Engineer: How does a nanobody grip a surface where lysines and glutamates, which favor water, lie among greasier side chains? The target is a bacterial PD(D/E)XK endonuclease domain-containing protein.

Target: MDKNSIGIAGEMRVCAEFLKKGYSASITFGNAKATDIIVTSATGRYLRVEVKTSRNGKTFMTGFFPKYTDSTVPHPDLWVFYLPDKELSSSGDRFFIATHSEVEQMQLSVNKGNKTERGKGADNIPLKAMLQYPYEDQWEKAGKLLK

Starting nanobody: QVQLQESGGGLVQAGGSLRLSCAASGSTIKNSALGWYRQAPGKEREFVAGINFINSTGYADSVKGRFTISRDNAKNTVYLQMNSLKPEDTAVYYCAVDKLPFLDVSELRESWYDYWGQGTQVTVSS

Here is the predicted structure of the unmutated complex.
């Protein structure tokens, strides 16, 4: 499966999880889109959700500091990190949910305090680092952020 | 389901100290955000102190430097050490738990805490 198809499949998979859990969620499309998923409340509040799918089962490519040190780039409210089951069973799929500031803190920890400059490298979070945080299956963070 | 029980309240003279405890049962608090709130008669309940799952803490300005929040995950308990107590600290003190592992206690929203204790009275006399 090519890189673009993996990303789209991950966004669809995560959006389906939000819908199954009773959230109003929509996938966004477009080459210059700022966010992958919009989750809304009945009162008109919304969250920008960023999805990162692991392609190798070992890392999540965040691109955090090169992208978000640009003050013109809107920040996601929430990130969902999708680890597909290597046997492609939906029951083996794993998800890690963190706010934008929580992802920043993880990325700084992984980088040993270095904020990667645009054009000087790519940020990623290894699965082993993600597993040191209690972010697995924390879907209800979306509900609290929408309050 | 988490159940919370505060203890350690009572009557103390101004300048004194008290240590409040909040024992949790029904689930572990190790990945939770925990807070202490207080409510004086005729006033709205207000934030006092919070602690997140990595032991980062936040305090209301009125108590900073005098109160210390801490936790003992092995005992499933959160504490509030209150020093240099003043009459304006007189209130019912509540502990509260947000089961979700949010990092930033400085943006505590009272509505995020799903589980609350029954409260313990602290009375500071002059």
């Amino acid at each position: 499966m090519d890189k673009n198809s993996i990303g789209i499949a991950g966004e669809m998979r995560v959006c389906a999880e939000f819908l199954k859990k009773g959230y109003s969620a929509s996938i966004t499309f477009g080459n210059a889109k700022a966010t992958d998923i919009i989750v809304t409340s009945a009162t008109g509040r919304y969250l920008r959700v960023e999805v990162k799918t692991s392609r190798n089962g070992k890392t999540f490519m965040t691109g955090f500091f090169p992208k978000y040190t640009d003050s013109t780039v809107p920040h996601p409210d929430l990130w969902v990190f999708y680890l597909p089951d290597k046997e492609l069973s939906s029951s083996g799929d794993r998800f890690f949910i963190a706010t934008h500031s929580e992802v920043e803190q993880m990325q700084l920890s992984v980088n040993k305090g270095n904020k990667t400059e645009r054009g000087k490298g790519a940020d990623n979070i290894p699965l082993k680092a993600m597993l040191q945080y209690p972010y697995e299956d924390q879907w209800e963070k979306a509900g609290k952020l929408l309050k | 389901q988490v159940q919370l029980q505060e203890s350690g309240g009572g009557l103390v003279q101004a300048g004194g100290s008290l240590r409040l405890s909040c024992a949790a049962s029904g689930s572990t608090i190790k990945n939770s955000a925990l807070g202490w709130y207080r409510q004086a008669p005729g006033k709205e309940r207000e934030f006092v102190a919070g602690i997140n799952f990595i032991n980062s803490t936040g305090y209301a300005d009125s108590v900073k430097g005098r109160f210390t929040i801490s936790r003992d995950n092995a005992k499933n308990t959160v504490y509030l050490q209150m020093n240099s107590l003043k009459p304006e600290d007189t209130a019912v003190y509540y502990c509260a738990v947000d089961k979700l592992p949010f990092l930033d206690v400085s943006e505590l929203r009272e509505s995020w805490y799903d589980y609350w204790g029954q409260g313990t009275q602290v009375t500071v006399s002059s």

Analyst: A lysine offers both a charged tip to pair with and a hydrocarbon stem to lean on. The starting binder mainly uses CDR3, set against the target's helical stretch around Lys141, Lys144 and Leu145. Numbering is sequential along each chain. All structures here are computed, and every binding verdict rests on them rather than on measurement.

Engineer: Is there any binding penalty from N55G and G58S in CDR2, with D98L and K99R in CDR3?

Analyst: Yes, a large predicted penalty, so the starting design remains the current lead. Of these binder residues, only Asp98 has a steady contact, a salt bridge to the target's Lys144. The variant has no reliable placement, and no single replacement can be blamed.

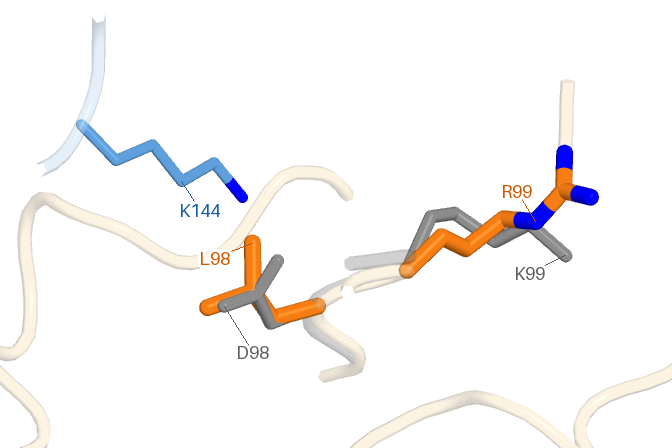
K99R and D98L overlaid on the starting pose near target Lys144, with old side chains gray, new ones orange and target residues blue. Each close-up shows one of several predicted models, with close polar atoms joined by dashes; the text follows the consensus of the predictions, so the two can differ.

Engineer: Do I54L in CDR2 and E107L in CDR3 leave the target bound more firmly?

Analyst: Yes, more firmly by prediction, and this becomes the current lead. Binder Leu54 grazes the target's Gln105 and Tyr133, where isoleucine had no steady contact. Position 107 sheds a charge without gaining a lasting partner. Such light contact explains little, and neither replacement earns sole credit.

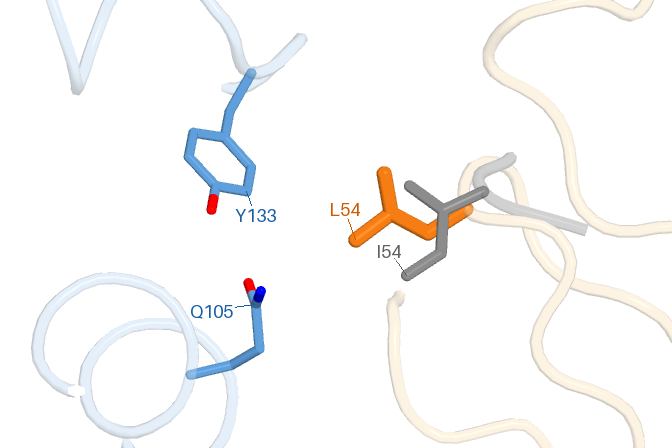
I54L beside target Gln105 and Tyr133.

Engineer: Could S32D and A33I in CDR1, with D98L and V105I in CDR3, weaken the interaction?

Analyst: Unlikely; they are predicted to strengthen it, and all four carry into the current lead. Binder Leu98 only brushes the target's Lys144, giving up aspartate's packing and salt bridge, while the other positions make no steady contact. The gain is unexplained, but that bridge appears dispensable here.

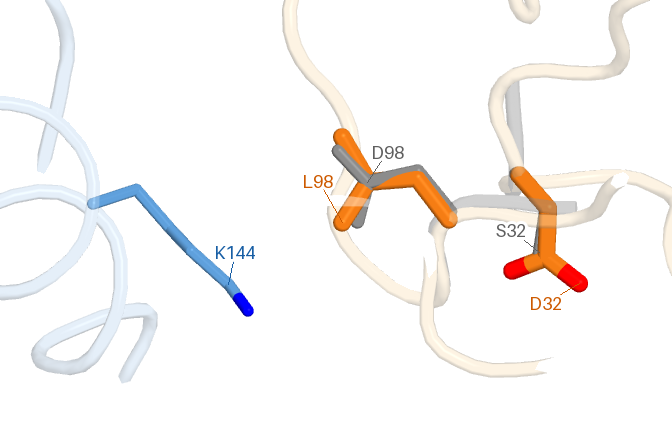
D98L and S32D, with target Lys144.

Engineer: Do L98M and P101H, both in CDR3, undermine what the current lead does well?

Analyst: Yes, severely in the model, which finds no dependable pose. Binder Leu98 is marginal, but Pro101 rests against the target's Pro134, Gln138 and Lys141, its backbone hydrogen-bonding to Lys141. Histidine is bulkier and lacks proline's backbone restraint, so it may disturb that fit.

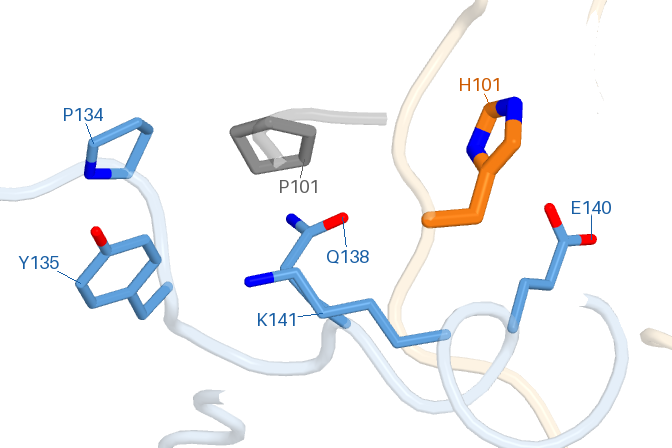
P101H overlaid on the lead's pose near target Pro134, Gln138 and Lys141.

Engineer: Is there a binding cost to L34V in CDR1 and G58D in CDR2?

Analyst: Yes, predicted binding is weaker, so the current lead stays. Neither binder position steadily touches the target before or after, so contacts offer no explanation. An effect on the nanobody's own shape is possible.

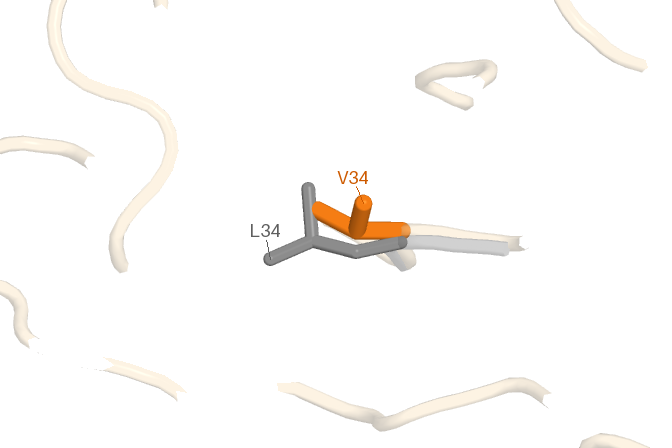
L34V, with no target residue close enough to draw.

Engineer: Is the hold any firmer with F102R and W112E in CDR3?

Analyst: No, it is predicted to be far weaker, with no trustworthy pose. Binder Phe102 packs against the target's Thr99, Lys141, Lys144 and Leu145, while Trp112 lies on Lys144 and Leu145 and hydrogen-bonds with Lys144. Charged side chains probably substitute poorly for rings covering leucine and lysine stems.

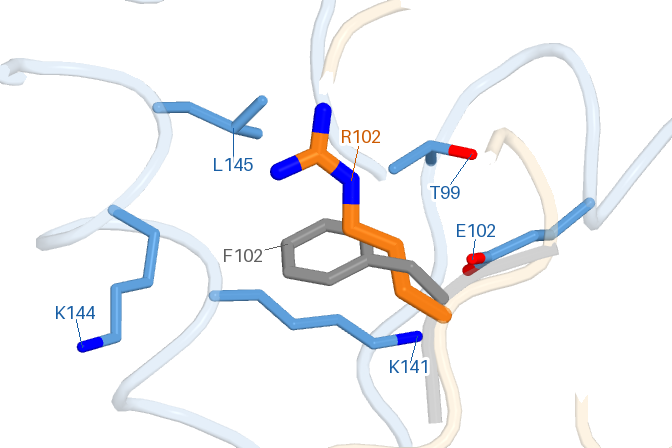
F102R overlaid on the lead's pose among target Thr99, Lys141, Lys144 and Leu145.

Engineer: Might L107M and W112Y in CDR3 loosen the complex?

Analyst: Yes, they likely loosen it greatly; the modelled placement becomes uncertain. In the current lead, binder Leu107 just reaches the target's Leu145. Tyrosine keeps position 112 aromatic but lacks tryptophan's breadth and ring NH, which may matter beside the target's Lys144.

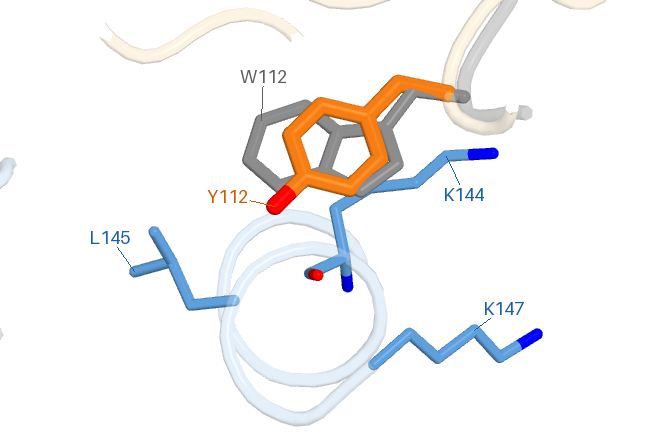
W112Y overlaid on the lead's pose near target Lys144, Leu145 and Lys147.

Engineer: Do L98E and L103G in CDR3 erode the current lead's grip?

Analyst: Yes, predicted binding falls sharply, and no convincing pose emerges. Binder Leu103 packs on the target's Glu102 and Gln105, with its backbone hydrogen-bonded to Glu102. Glycine removes that side chain and may slacken the loop. An acid at 98, near the target's Lys144, does not rescue the pair.

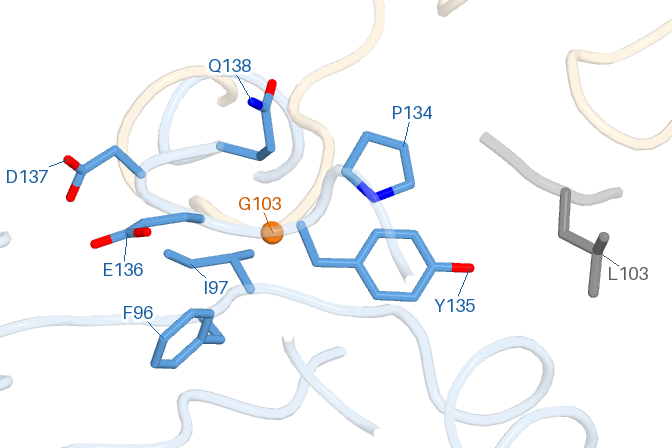
L103G overlaid on the lead's pose, with target Phe96, Ile97 and Pro134 through Gln138.

Engineer: Any penalty from L98M, L103D, R109N and D114E, all in CDR3?

Analyst: Yes, a heavy predicted one, leaving the placement unresolved. Binder Asp103 would put an acid by the target's Glu102. Binder Arg109 hydrogen-bonds to the backbone of target Lys147, despite sitting near the like-charged Arg45, and Asp114 forms a salt bridge with target Lys144. Changing their reach could spoil either link, but the effects are inseparable.

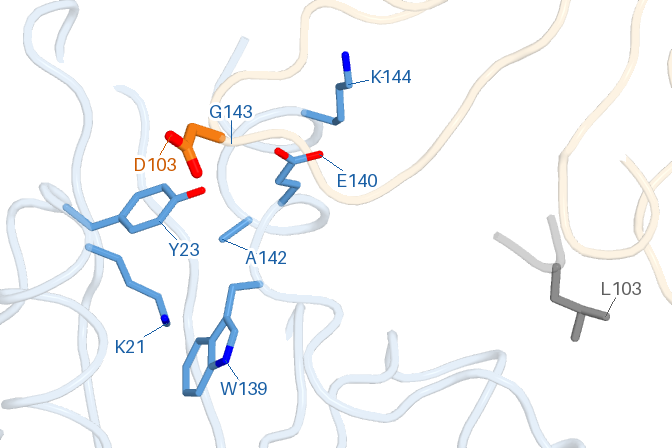
L103D overlaid on the lead's pose, with target residues including Trp139, Glu140 and Lys144.

Engineer: Does L54F in CDR2, with L100F, F102M and L103S in CDR3, tighten binding?

Analyst: No, computed binding is much weaker, without a settled pose. Binder Leu100 fits against the target's Glu140, Lys141 and Lys144, and Leu54 skims its Gln105. Enlarging both, while removing the ring at 102 and shrinking 103, probably reshapes too much of the contact surface.

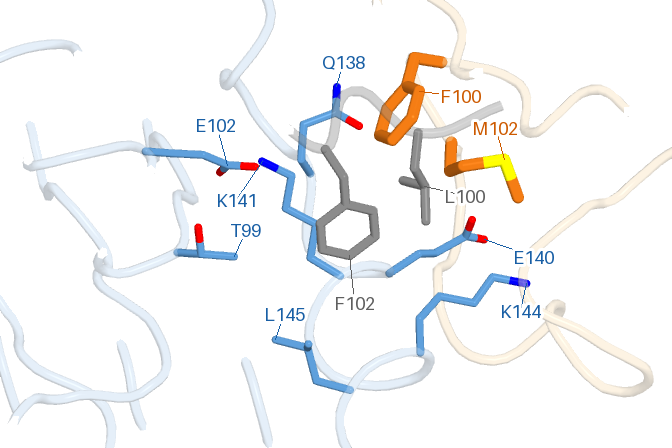
F102M and L100F overlaid on the lead's pose near target Thr99, Glu140, Lys141 and Lys144.

Engineer: Could N31I in CDR1, with F102M, L103I and D104E in CDR3, weaken the interaction?

Analyst: Yes, greatly, according to the prediction, and no pose is credible. Binder Asn31 rests on the target's Pro134, and Asp104 grazes its Ser101. Methionine and isoleucine keep 102 and 103 hydrophobic, so shape may matter beyond greasiness, though the other replacements could contribute.

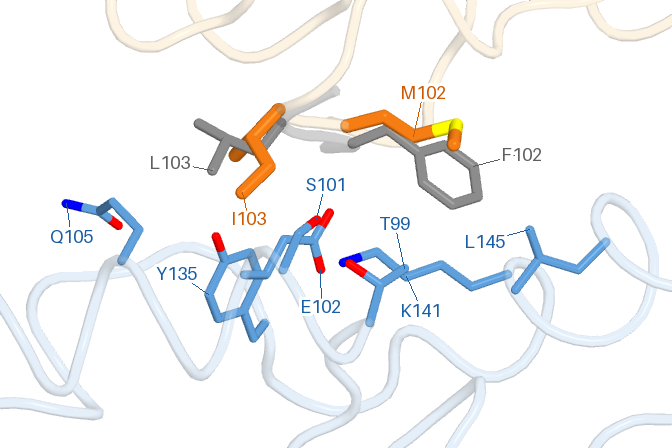
L103I and F102M overlaid on the lead's pose near target Glu102, Gln105 and Leu145.

Engineer: Do L100E and L107F in CDR3 undercut the current lead?

Analyst: Yes, the predicted loss is large and the docking doubtful. Binder Glu100 might pair with the target's lysines, but it would also face Glu140 and give up leucine's nonpolar packing. Phe107 adds bulk near the target's Leu145, another possible cause.

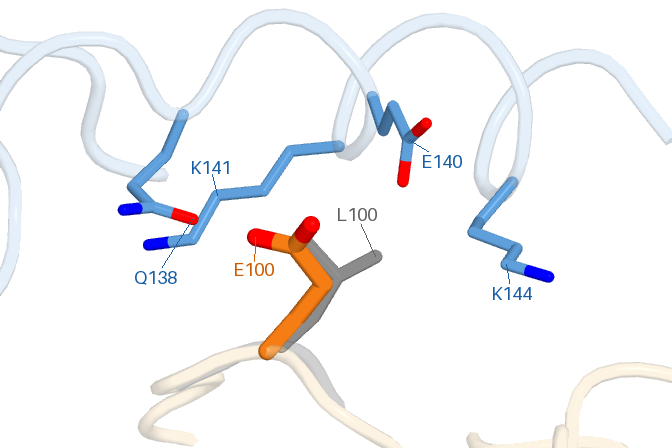
L100E overlaid on the lead's pose near target Gln138, Glu140, Lys141 and Lys144.

Engineer: Do L98I and F102Y in CDR3 carry a binding penalty?

Analyst: Yes, a steep one in the model, with no stable placement. Binder Leu98 hardly meets the target, whereas Phe102 sits among its Thr99, Lys141, Lys144 and Leu145. That space may have no room for tyrosine's hydroxyl, although isoleucine's branching could also disturb the loop.

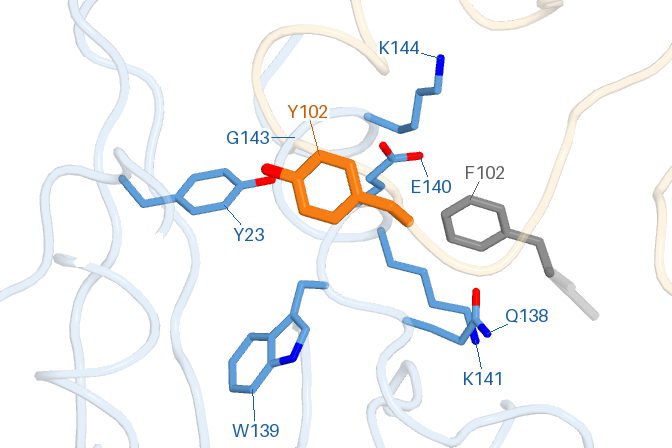
F102Y overlaid on the lead's pose, with target residues including Glu140, Lys141 and Lys144.

Engineer: Is the target held more firmly with N31F in CDR1 and S106G in CDR3?

Analyst: No, far less firmly by prediction. Binder Phe31 touches the target's Pro134 just as asparagine does, and position 106 has no steady partner either way. However, binder Leu100 loses its packing on target Lys141, suggesting an indirect disturbance of CDR3.

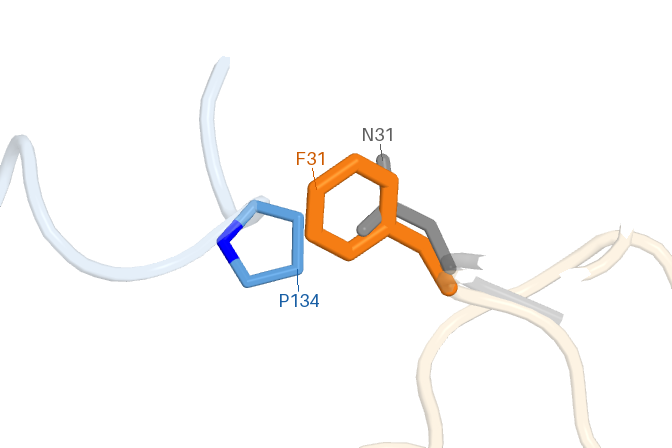
N31F beside target Pro134.

Engineer: Might F102L and D104S in CDR3 weaken the hold?

Analyst: Yes, it is expected to weaken greatly, and the pose shifts. Binder Leu102 keeps the target's Lys141 but loses Thr99, Lys144 and Leu145, while Ser104 gives up the faint contact with its Ser101. Leucine seems too small to span what phenylalanine covers.

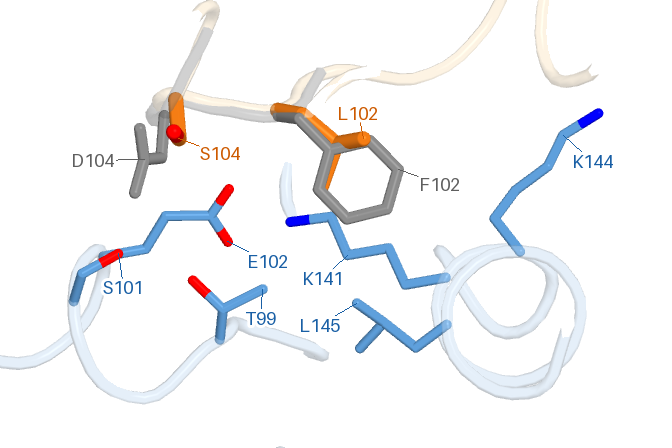
F102L and D104S near target Thr99, Ser101, Lys141, Lys144 and Leu145.

Engineer: Do L103F and L107F in CDR3 undermine the current lead's strengths?

Analyst: Yes, predicted binding drops steeply, with no reliable pose. The binder's Leu103 lies against the target's Glu102 and Gln105, and Leu107 at the edge of its Leu145. Rigid rings may crowd either spot.

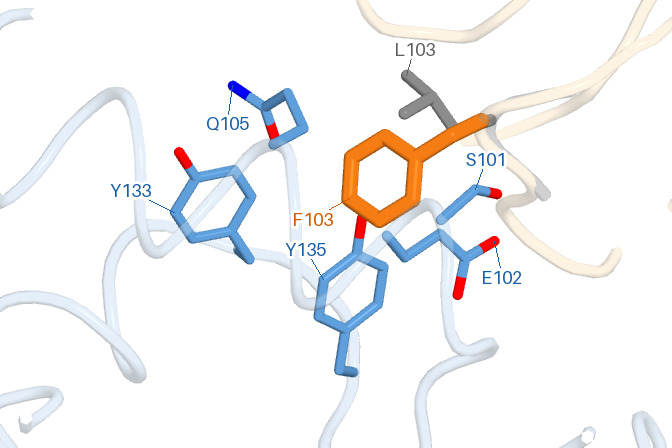
L103F overlaid on the lead's pose near target Glu102, Gln105 and Tyr135.

Engineer: Any binding cost from L107V and W112F in CDR3?

Analyst: Yes, a large computed cost. Binder Phe112 still packs on the target's Lys144 and bonds to it through its own backbone. It loses Leu145 and the hydrogen bond to Lys144's backbone, consistent with a smaller ring lacking an NH. Binder Val107 also falls short of Leu145.

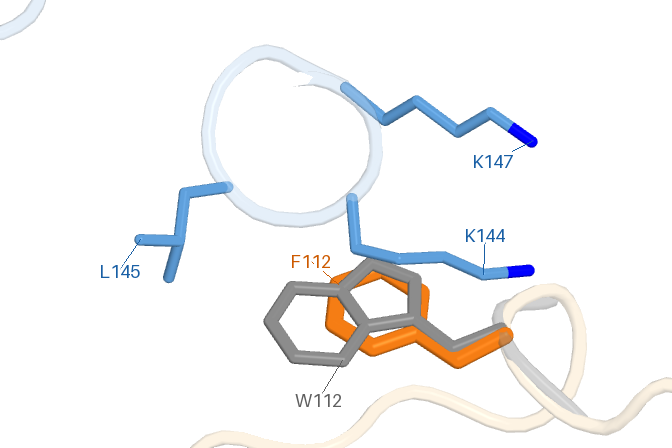
W112F beside target Lys144, Leu145 and Lys147.

Engineer: Do F53Y in CDR2 and L100F in CDR3 give a firmer grip?

Analyst: No, a much weaker one is predicted. Binder Tyr53 keeps its packing on the target's Pro134 and Tyr135 and adds a hydrogen bond to Tyr135. Binder Phe100 additionally reaches target Gln138, and Leu54 settles on target Tyr133. Yet the binder's Pro101 stops packing on Lys141, and its Trp112 leaves Leu145. The new contacts apparently cannot repay that central disruption.

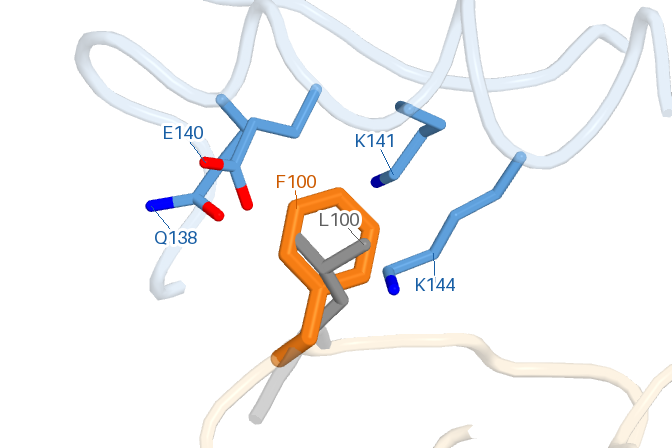
L100F near target Gln138, Glu140, Lys141 and Lys144.

Engineer: Which design comes out best overall?

Analyst: The one carrying S32D, A33I, I54L, D98L, V105I and E107L. It is predicted to bind far better than the start, with moderate confidence in the interface.

Final nanobody: QVQLQESGGGLVQAGGSLRLSCAASGSTIKNDILGWYRQAPGKEREFVAGINFLNSTGYADSVKGRFTISRDNAKNTVYLQMNSLKPEDTAVYYCAVLKLPFLDISLLRESWYDYWGQGTQVTVSS

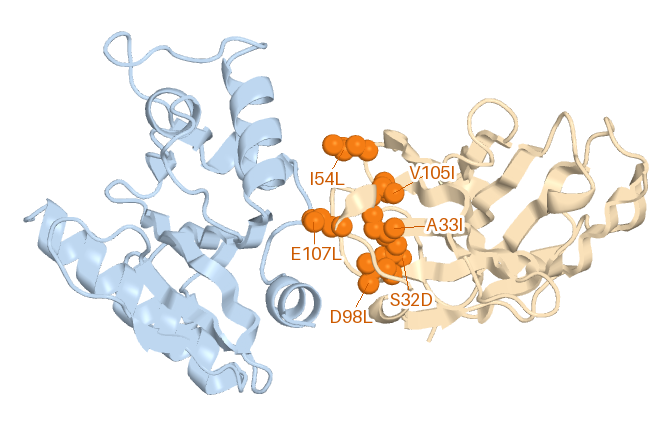
The final complex, with the target pale blue, the binder pale orange and side chains differing from the start as orange spheres.

Engineer: What does this target want from a binder?

Analyst: The predictions favor a closely fitted, largely nonpolar CDR3. The binder's Leu100, Pro101, Phe102 and Trp112 cover the target's Lys141, Lys144 and Leu145 region, while Leu103 meets its Glu102 and Gln105. That suggests midsized aliphatic side chains at 100 and 103, proline at 101, a plain aromatic ring at 102, and a broad ring with a hydrogen-bond donor at 112. Binder Asp114 pairs with target Lys144, Arg109 reaches the backbone of target Lys147, and Asn31 and Phe53 rest on target Pro134.

The predictions favor leaving that core intact and varying its margins, though marginal changes can also hurt. They disfavor adding charge to the core or resizing its side chains, even conservatively. Since replacements always come in groups, each preference for a single position remains an inference.